# Reshaping a Nanobody Against a Nucleotidyltransferase Domain, One Design at a Time

Target, the polymerase beta nucleotidyltransferase domain-containing protein from Coriobacteriaceae: MAQSVLSVRMDSDTKAAFAAFCEEVGMSVSTAINLFARQTLRERRIPFEISTEPAHTRTASQPAQRVLSRDEIATAVAQAAMRKPGILRVMLFGSYARGEARPDSDIDLRVSYDEGTLTLFGLSEFLQDVQAATGKSVDIVSRHDLGNDEFAREIERDGVTIYERP

Starting nanobody, 118 residues: QVKLEESGGGLVQAGGSLRLSCAASGSNFLLYDMGWFRQAPGKEREFVADISPTSDRIYYADSVKGRFTIYRDNYKNTVYLQMNSLKPEDTAVYYCNALRKLIKRDYWGQGTQVTVSS

Predicted structure:
Amino acid sequence: MAQSVLSVRMDSDTKAAFAAFCEEVGMSVSTAINLFARQTLRERRIPFEISTEPAHTRTASQPAQRVLSRDEIATAVAQAAMRKPGILRVMLFGSYARGEARPDSDIDLRVSYDEGTLTLFGLSEFLQDVQAATGKSVDIVSRHDLGNDEFAREIERDGVTIYERP
Amino acid sequence: QVKLEESGGGLVQAGGSLRLSCAASGSNFLLYDMGWFRQAPGKEREFVADISPTSDRIYYADSVKGRFTIYRDNYKNTVYLQMNSLKPEDTAVYYCNALRKLIKRDYWGQGTQVTVSS
């Protein structure tokens, strides 16, 4: 099978950062570019959304552009939990609990709930309500997910209760 | 693992300027989103600014927007925080942070004290 060389002029920092990313995920630069080219040809379009708007030009009214306070998160959680009586306790952990969050950090929550009252669909609605109120991606760990010792250790070490049903 | 060394802190009068520097070593600097955090006495640590590996994504806390500028020199493996129009409420220990987003792991410097007098 014949092969040929593709030469691409690229900003040097972009080239180095892309090469570093490829190495981190275990992929060669050549493989990454071939994957993009093959997927583009298969779909007859650029296979991702293209934006030229820099993130830092977005309006200050978007919560996704800033770090939320613990109180803002607690308020959003309390509001969502009022609509879902089966939510018993919510703990914050991860970067927000450690004071290490950046504007694009996820909110990590451990949710304790009553399975007799709240279904997994209801838990999903709670998640969506918190995401809508905060403008942040939210990751939930429940009792069903505590088979991972890493999460359990992080919650024990850093966890802060931000909601508890009276 | 990346090692971070901050410098440039000190005492300055209100309205003055300082430039913080954070030199990174021991890892490929281009893997990291670089950032600055600060902690005033009796307060929680708070986000100040961050910058992506290629400087195409920069965020600032609302409290410092328009006064502080983050930038990086990838040749020198150094991130900077130019702080202008300093106020007494900017008094804090400033920490450099390096984040490997893919694995959600970050690393911290020891901090540098900034004190803004009236």
């Amino acid at each position: 099978m014949a092969q040929s060389v593709l030469s691409v002029r690229m900003d040097s920092d972009t080239k180095a950062a892309f090469a570093a990313f490829c190495e981190e995920v275990g992929m060669s630069v050549s493989t990454a570019i071939n994957l993009f080219a093959r997927q583009t040809l298969r779909e007859r379009r650029i296979p991702f959304e293209i934006s030229t708007e820099p993130a830092h030009t977005r309006t200050a009214s978007q919560p996704a552009q800033r770090v939320l306070s613990r109180d803002e998160i607690a308020t959003a959680v309390a509001q969502a939990a009022m609509r879902k009586p089966g939510i018993l306790r919510v703990m914050l952990f991860g970067s927000y609990a450690r004071g290490e969050a950046r504007p694009d950090s996820d909110i990590d929550l451990r949710v304790s709930y009553d399975e007799g009252t709240l279904t997994l669909f209801g838990l999903s609605e709670f998640l969506q309500d918190v995401q809508a109120a905060t403008g942040k991606s939210v990751d939930i760990v429940s009792r069903h997910d505590l088979g991972n010792d890493e999460f359990a250790r992080e919650i024990e070490r850093d966890g802060v209760t931000i909601y508890e049903r009276p | 693992q990346v090692k971070l060394e901050e410098s440039g802190g000190g005492l300055v009068q209100a309205g003055g300027s300082l430039r913080l520097s954070c030199a990174a070593s021991g890892s490929n600097f281009l893997l990291y989103d670089m950032g600055w955090f600060r902690q005033a006495p009796g307060k929680e640590r708070e986000f100040v600014a961050d910058i992506s590996p290629t400087s195409d994504r920069i965020y600032y806390a609302d409290s410092v927007k328009g006064r502080f500028t983050i930038y990086r020199d990838n040749y020198k493996n150094t991130v900077y925080l130019q702080m202008n129009s300093l106020k007494p409420e900017d008094t804090a220990v400033y920490y450099c942070n390096a984040l490997r987003k893919l694995i959600k792991r970050d690393y911290w410097g020891q901090g540098t004290q900034v004190t803004v007098s009236s």

All structures and binding outcomes described here came from a structure prediction model; none was measured. Residues are numbered sequentially along each chain shown, so the nanobody numbers follow no antibody scheme.

The modelled site combined a greasy helical patch with a strongly charged loop. On the target's helices, Ala16, Ala17, Ala20, Phe21 and Val25 offered nonpolar surface, with Asp13 and Glu24 beside them. The loop from Gly99 to Asp106 carried Arg102 among the acidic residues Glu100, Asp104 and Asp106, and Asp108 and Asp139 lay on nearby strands.

In the starting nanobody, CDR1 residues Leu30 and Leu31 covered the target's helical alanines. Asp50 in CDR2 paired with target Arg102, while Arg57 paired with target Asp104. In CDR3, Arg100, Lys101 and Lys104 formed salt bridges with target acids, and Leu102 sat against the helices. Two binder acids, Asp33 and Asp106, lay near target residues of like charge.

Each design below carried one or more replacements and was compared with the parent, the best design up to that point.

## 1. K104S

This replacement put a short, neutral serine in CDR3. In the parent, Lys104 formed salt bridges with target Asp106 and Asp139.

The design was expected to be a much weaker binder, so the parent kept Lys104. The model gave no reliable placement for Ser104. A likely reason is the lost positive charge, since serine cannot form a salt bridge with either aspartate.

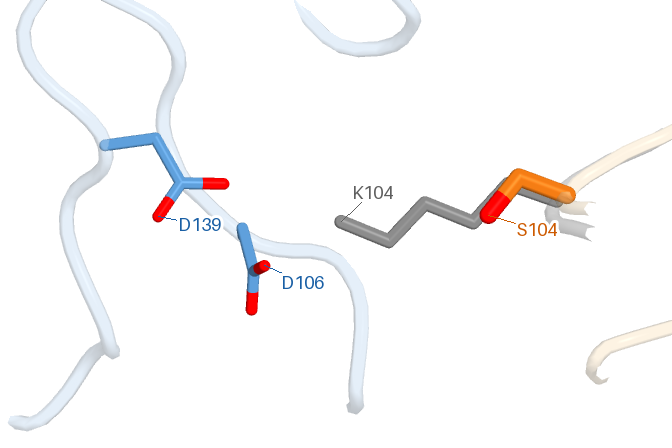
Close-up of K104S, with the old side chain gray, the new one orange and target residues Asp106 and Asp139 blue. Throughout, dashed lines are the polar contacts of just the one model drawn; only those that persist from model to model count as bonds in the text.

## 2. R57N, L99Y, L102F

Three replacements came together, one in CDR2 and two in CDR3. The parent's Arg57 touched target Ala55 and formed a salt bridge with target Asp104. Leu99 lay against target Arg102, and Leu102 met target Phe21, Glu24 and Val25.

Computed binding went down, and all three replacements were dropped. None of the new side chains was placed reliably, so the loss cannot be assigned to one of them. Asparagine's lack of charge may have contributed, because it could not replace arginine's salt bridge.

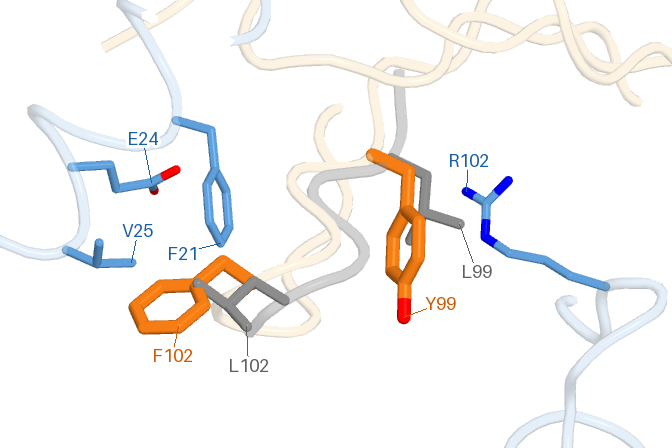
Close-up of L102F and L99Y, with target residues Phe21, Glu24, Val25 and Arg102.

## 3. A98E

Here a small CDR3 alanine gave way to a longer, negatively charged glutamate. Ala98 had made only slight contact with target Arg102.

Predicted affinity decreased sharply, and Ala98 stayed in the parent. Glutamate could in principle attract Arg102, yet the model found no dependable position for it. The added size may have been too much here, though the contacts do not settle the matter.

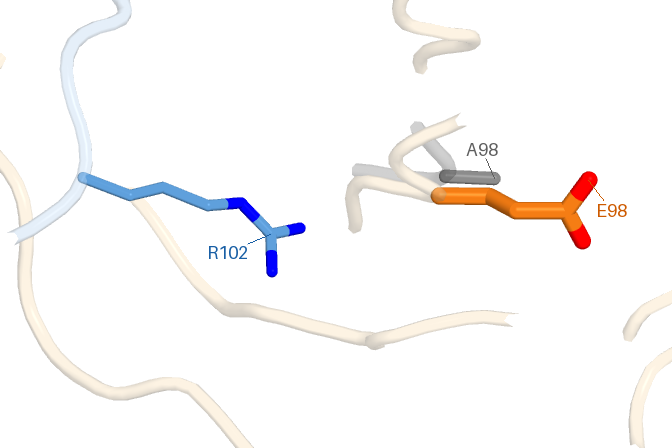
Close-up of A98E, with target residue Arg102.

## 4. S55G, L102R, D106N

This design changed one CDR2 residue and two CDR3 residues. Ser55 had no steady contact with the target. Leu102 rested on target Phe21, Glu24 and Val25, and Asp106 sat close to target Glu100, which has the same charge.

The result was a predicted gain, and all three replacements passed into the new parent. Arg102 of the binder formed a salt bridge with target Glu24, and Asn106 hydrogen-bonded to target Glu100. Gly55 still touched nothing steadily. Elsewhere, the side chain of framework Arg45 gained hydrogen bonds to the backbone of target Arg98 and Gly99, while Asp33 lost its backbone hydrogen bond to target Arg102 and Phe37 lost contact with target Ala101. Better charge matching near the two target glutamates probably helped, but the replacements were not tested apart.

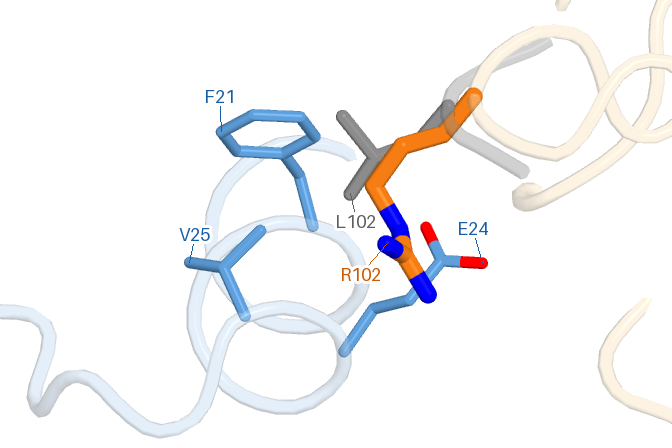
Close-up of L102R, with target residues Phe21, Glu24 and Val25.

## 5. L31F, T54G, R57K

The next design altered CDR1 once and CDR2 twice. The parent's Leu31 touched target Ala20 and Glu24. Thr54 lay lightly against target Asp13, Thr14 and Ala17, and Arg57 held target Ala55 and Asp104, the latter through a salt bridge.

The design was expected to be a weaker binder, and the parent was unchanged. The nanobody shifted on the target, and none of the three new residues kept a steady contact. Leu30 also lost target Ala16 and Ala17. Although Lys57 kept the positive charge, it did not keep the salt bridge in this shifted position. With three replacements made together, the cause remains open.

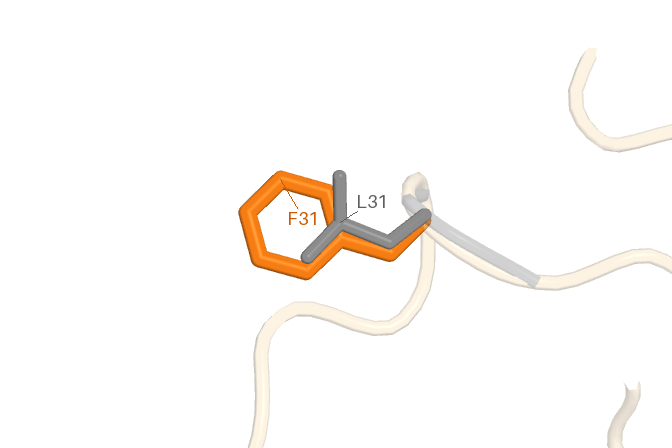
Close-up of L31F, with the old binder laid onto the new pose and no target residue close enough to be drawn.

## 6. R100N

A single CDR3 replacement exchanged a long, positive arginine for a shorter, neutral asparagine. Arg100 had touched target Glu24 and formed a salt bridge with it.

This replacement was expected to reduce affinity, and Arg100 was retained. Asn100 made no steady contact, and the whole pose moved. Leu30 and Leu31 lost the target's helical alanines, while framework Glu44 newly touched target Arg70. Losing the charge that paired with Glu24 probably weakened the hold on this helix.

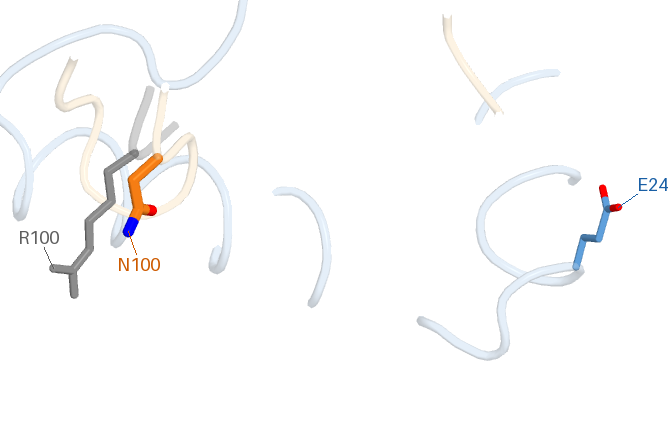
Close-up of R100N, with target residue Glu24.

## 7. T54I

In CDR2, isoleucine took the place of threonine. Thr54 had made only light contact with target Asp13, Thr14 and Ala17.

Predicted affinity increased, and Ile54 joined the parent. The new side chain rested more firmly against target Asp13, and Asp33 regained its backbone hydrogen bond to target Arg102. Isoleucine is larger and more hydrophobic than threonine, so it may simply have covered more of the surface at this edge.

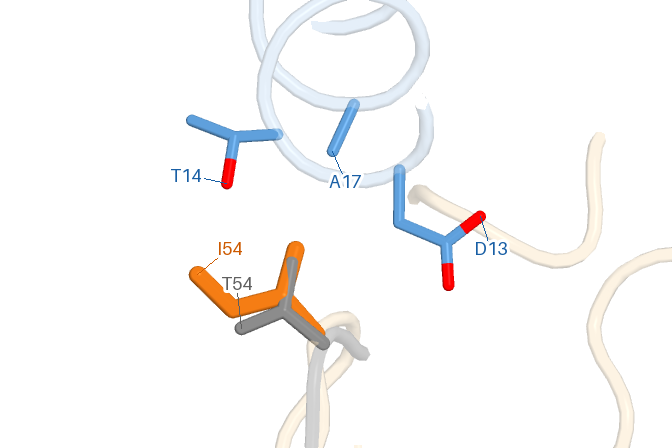
Close-up of T54I, with target residues Asp13, Thr14 and Ala17.

## 8. L30Y, L31N, G35Q

All three replacements fell in CDR1. The parent's Leu30 lay on target Ala16 and Ala17, Leu31 on target Ala20, and Gly35 came only slightly into contact with target Arg102.

The outcome was a large predicted loss, and the parent kept its original CDR1. The model could not place any of the new side chains with confidence. Polar Asn31 would probably suit the alanine surface less well than leucine, but the design does not show how much each replacement cost.

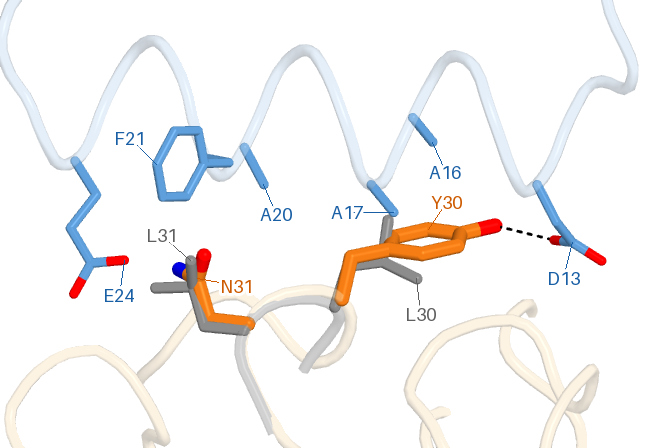
Close-up of L30Y and L31N, with target residues Asp13, Ala16, Ala17, Ala20, Phe21 and Glu24.

## 9. Y59W

This replacement exchanged one aromatic residue for a larger one in CDR2. Tyr59 had rested on target Pro103 and Asp104.

Computed binding stayed about the same, and the parent kept Tyr59. Trp59 met the same two target residues, which probably explains the small effect. Around it, Phe37 gained contact with target Arg102, Glu44 formed a salt bridge with target Arg70, and Asn106 hydrogen-bonded to target Arg102. Against these, Asp33 lost its backbone hydrogen bond to target Arg102, and Lys104 lost its salt bridge with target Asp106.

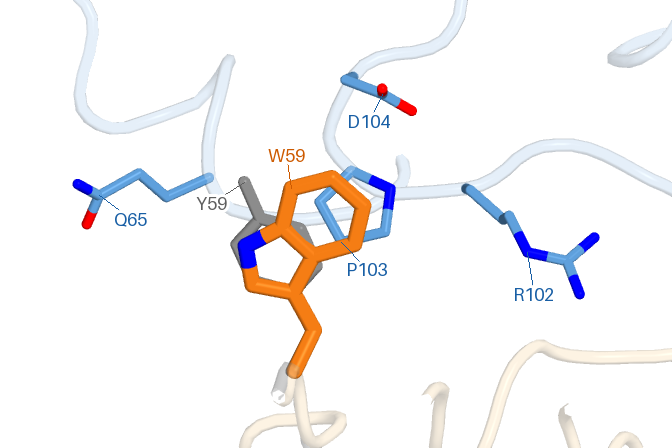
Close-up of Y59W, with target residues Gln65, Arg102, Pro103 and Asp104.

## 10. L30Q

Glutamine replaced leucine in CDR1, putting a polar group where Leu30 had covered target Ala16 and Ala17.

The design was expected to be a weaker binder, so Leu30 remained. Gln30 still touched both alanines and reached Ala20 as well, and Leu31 gained target Phe21. However, Asn74 lost its hydrogen bond to target Asp13, and Lys104 lost its salt bridge with target Asp106. A polar side chain is probably a poorer match for alanines, even when it touches more of them.

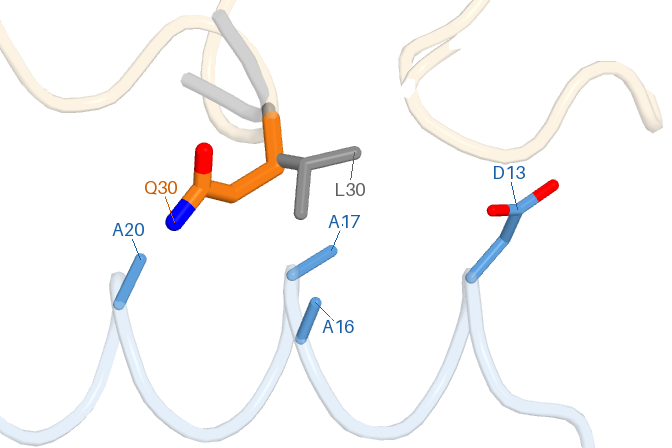
Close-up of L30Q, with target residues Asp13, Ala16, Ala17 and Ala20.

## 11. N106S

At this CDR3 position, a smaller polar residue replaced asparagine. Asn106 had both hydrogen-bonded to target Glu100 and lain against it.

The replacement was expected to enhance affinity, and Ser106 entered the parent. It kept the hydrogen bond but not the broader contact, while the backbone of Asn97 gained a hydrogen bond to target Arg102. Serine's smaller size may have eased the fit, though the contacts only partly explain the gain.

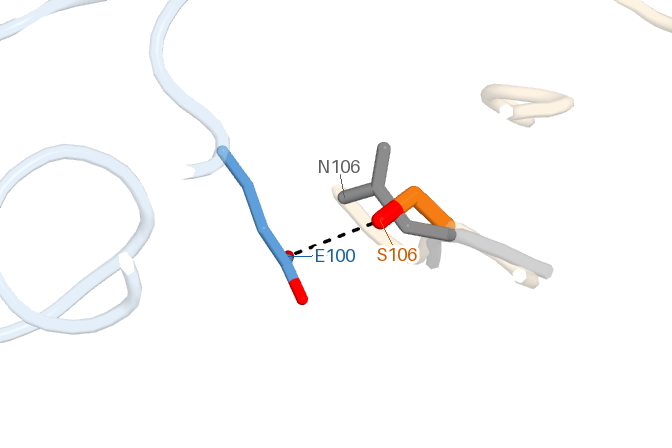
Close-up of N106S, with target residue Glu100.

## 12. R57Y, Y59K, K104R

Two CDR2 replacements accompanied one in CDR3. The parent's Arg57 formed a salt bridge with target Asp104, Tyr59 touched target Gln65, Pro103 and Asp104, and Lys104 paired with target Asp106 and Asp139.

There was a predicted loss, and none of the three was carried forward. Tyr57 had no steady contact, Lys59 kept only Pro103, and Arg104 paired with target Asp108 instead of the two earlier aspartates. Leu31 also lost target Glu24, and the binder's Arg102 lost target Phe21. Removing the charge at position 57 probably hurt, but its share cannot be separated from the others.

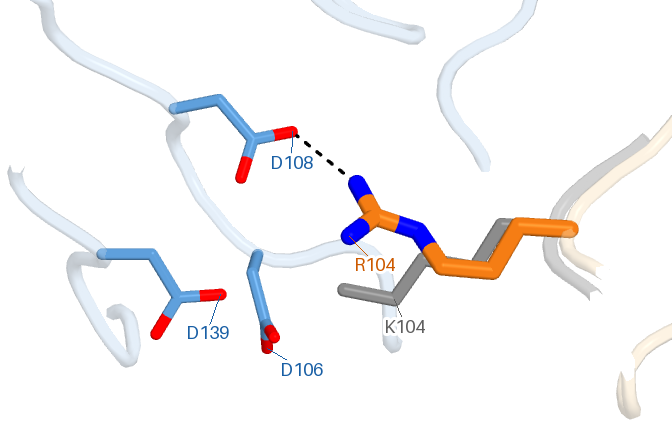
Close-up of K104R, with target residues Asp106, Asp108 and Asp139.

## 13. L99Q

This CDR3 replacement made a nonpolar side chain polar. Leu99 had lain against target Arg102.

Predicted affinity decreased, and Leu99 stayed. Gln99 still touched Arg102, but Arg57 lost its salt bridge with target Asp104. That loss may account for part of the drop; the contacts do not show why a change at position 99 would cause it.

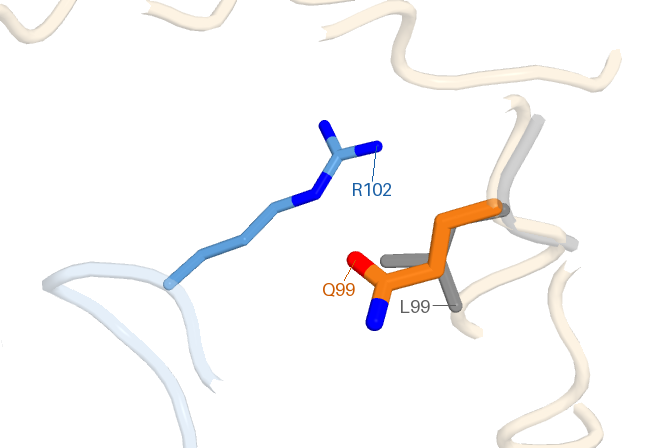
Close-up of L99Q, with target residue Arg102.

## 14. S106D

Aspartate replaced the parent's serine, which had hydrogen-bonded to target Glu100. This restored the starting residue at position 106 within the improved design.

Computed binding went down by a large margin, and Ser106 was kept. Asp106 sat close to Glu100 without the hydrogen bond. Arg45 formed a salt bridge with Glu100 but gave up its hydrogen bonds to the backbone of target Arg98 and Gly99. Repulsion between two negative charges is the likely reason.

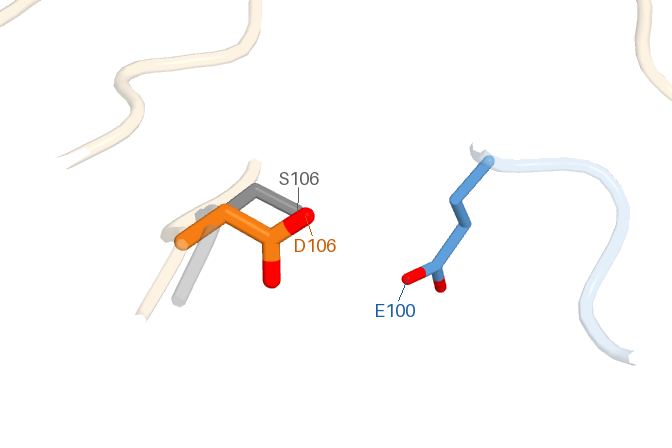
Close-up of S106D, with target residue Glu100.

## 15. G35L

In CDR1, leucine replaced glycine, which had only brushed target Arg102.

The design was expected to be a much weaker binder, and Gly35 stayed in the parent. Leu35 received no trustworthy placement. The position probably has little room for a side chain.

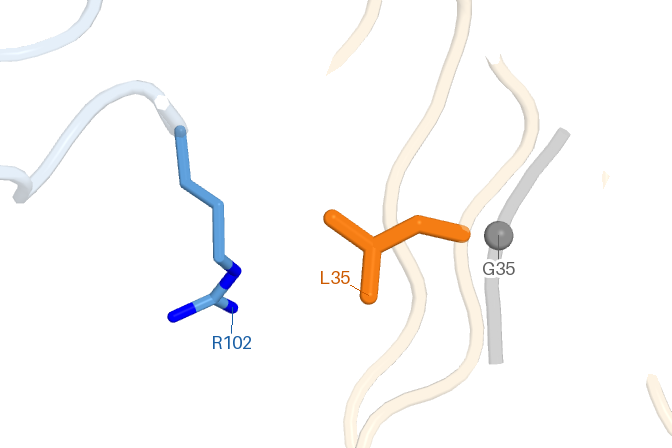
Close-up of G35L, with target residue Arg102.

## The final design

The best design was the parent left after N106S. It differed from the start by T54I, S55G, L102R and D106S, and was expected to be a far stronger binder, with moderate confidence in its modelled interface.

Final sequence: QVKLEESGGGLVQAGGSLRLSCAASGSNFLLYDMGWFRQAPGKEREFVADISPIGDRIYYADSVKGRFTIYRDNYKNTVYLQMNSLKPEDTAVYYCNALRKRIKRSYWGQGTQVTVSS

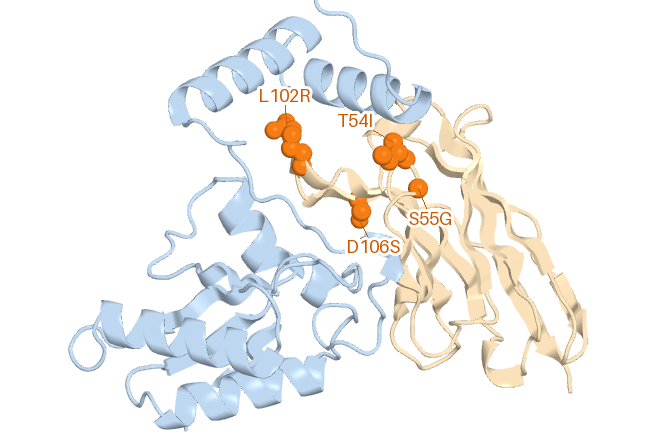
The whole final complex, with the target pale blue, the binder pale orange and the side chains that differ from the start shown as orange spheres.

## What this target wants from a binder

The predictions favor leucine at position 30, against the target's helical alanines; polar Gln30 was worse even alone. Leu31 serves the same patch, though its replacements were tested only in company. Ile54 adds useful nonpolar cover near Asp13.

Positive charge suits the acidic surroundings. Arg100 facing Glu24 and Lys104 facing Asp106 and Asp139 have the clearest support, since neutral replacements there lost affinity in single-change designs. Arg57 facing Asp104 and Arg102 facing Glu24 also look favorable, but they were tested only in combinations.

Near Glu100, position 106 favors a small, neutral, hydrogen-bonding serine over asparagine, and strongly over aspartate. Position 59 accepts either tyrosine or tryptophan, while Leu99 is preferred to glutamine beside Arg102.

The predictions advise against bulk at Gly35, glutamate at Ala98, and negative charge facing Glu100. The broad pattern is nonpolar contact on the helices, positive charge toward the acids, and small residues where CDR1 and CDR3 run close to the Arg102 loop.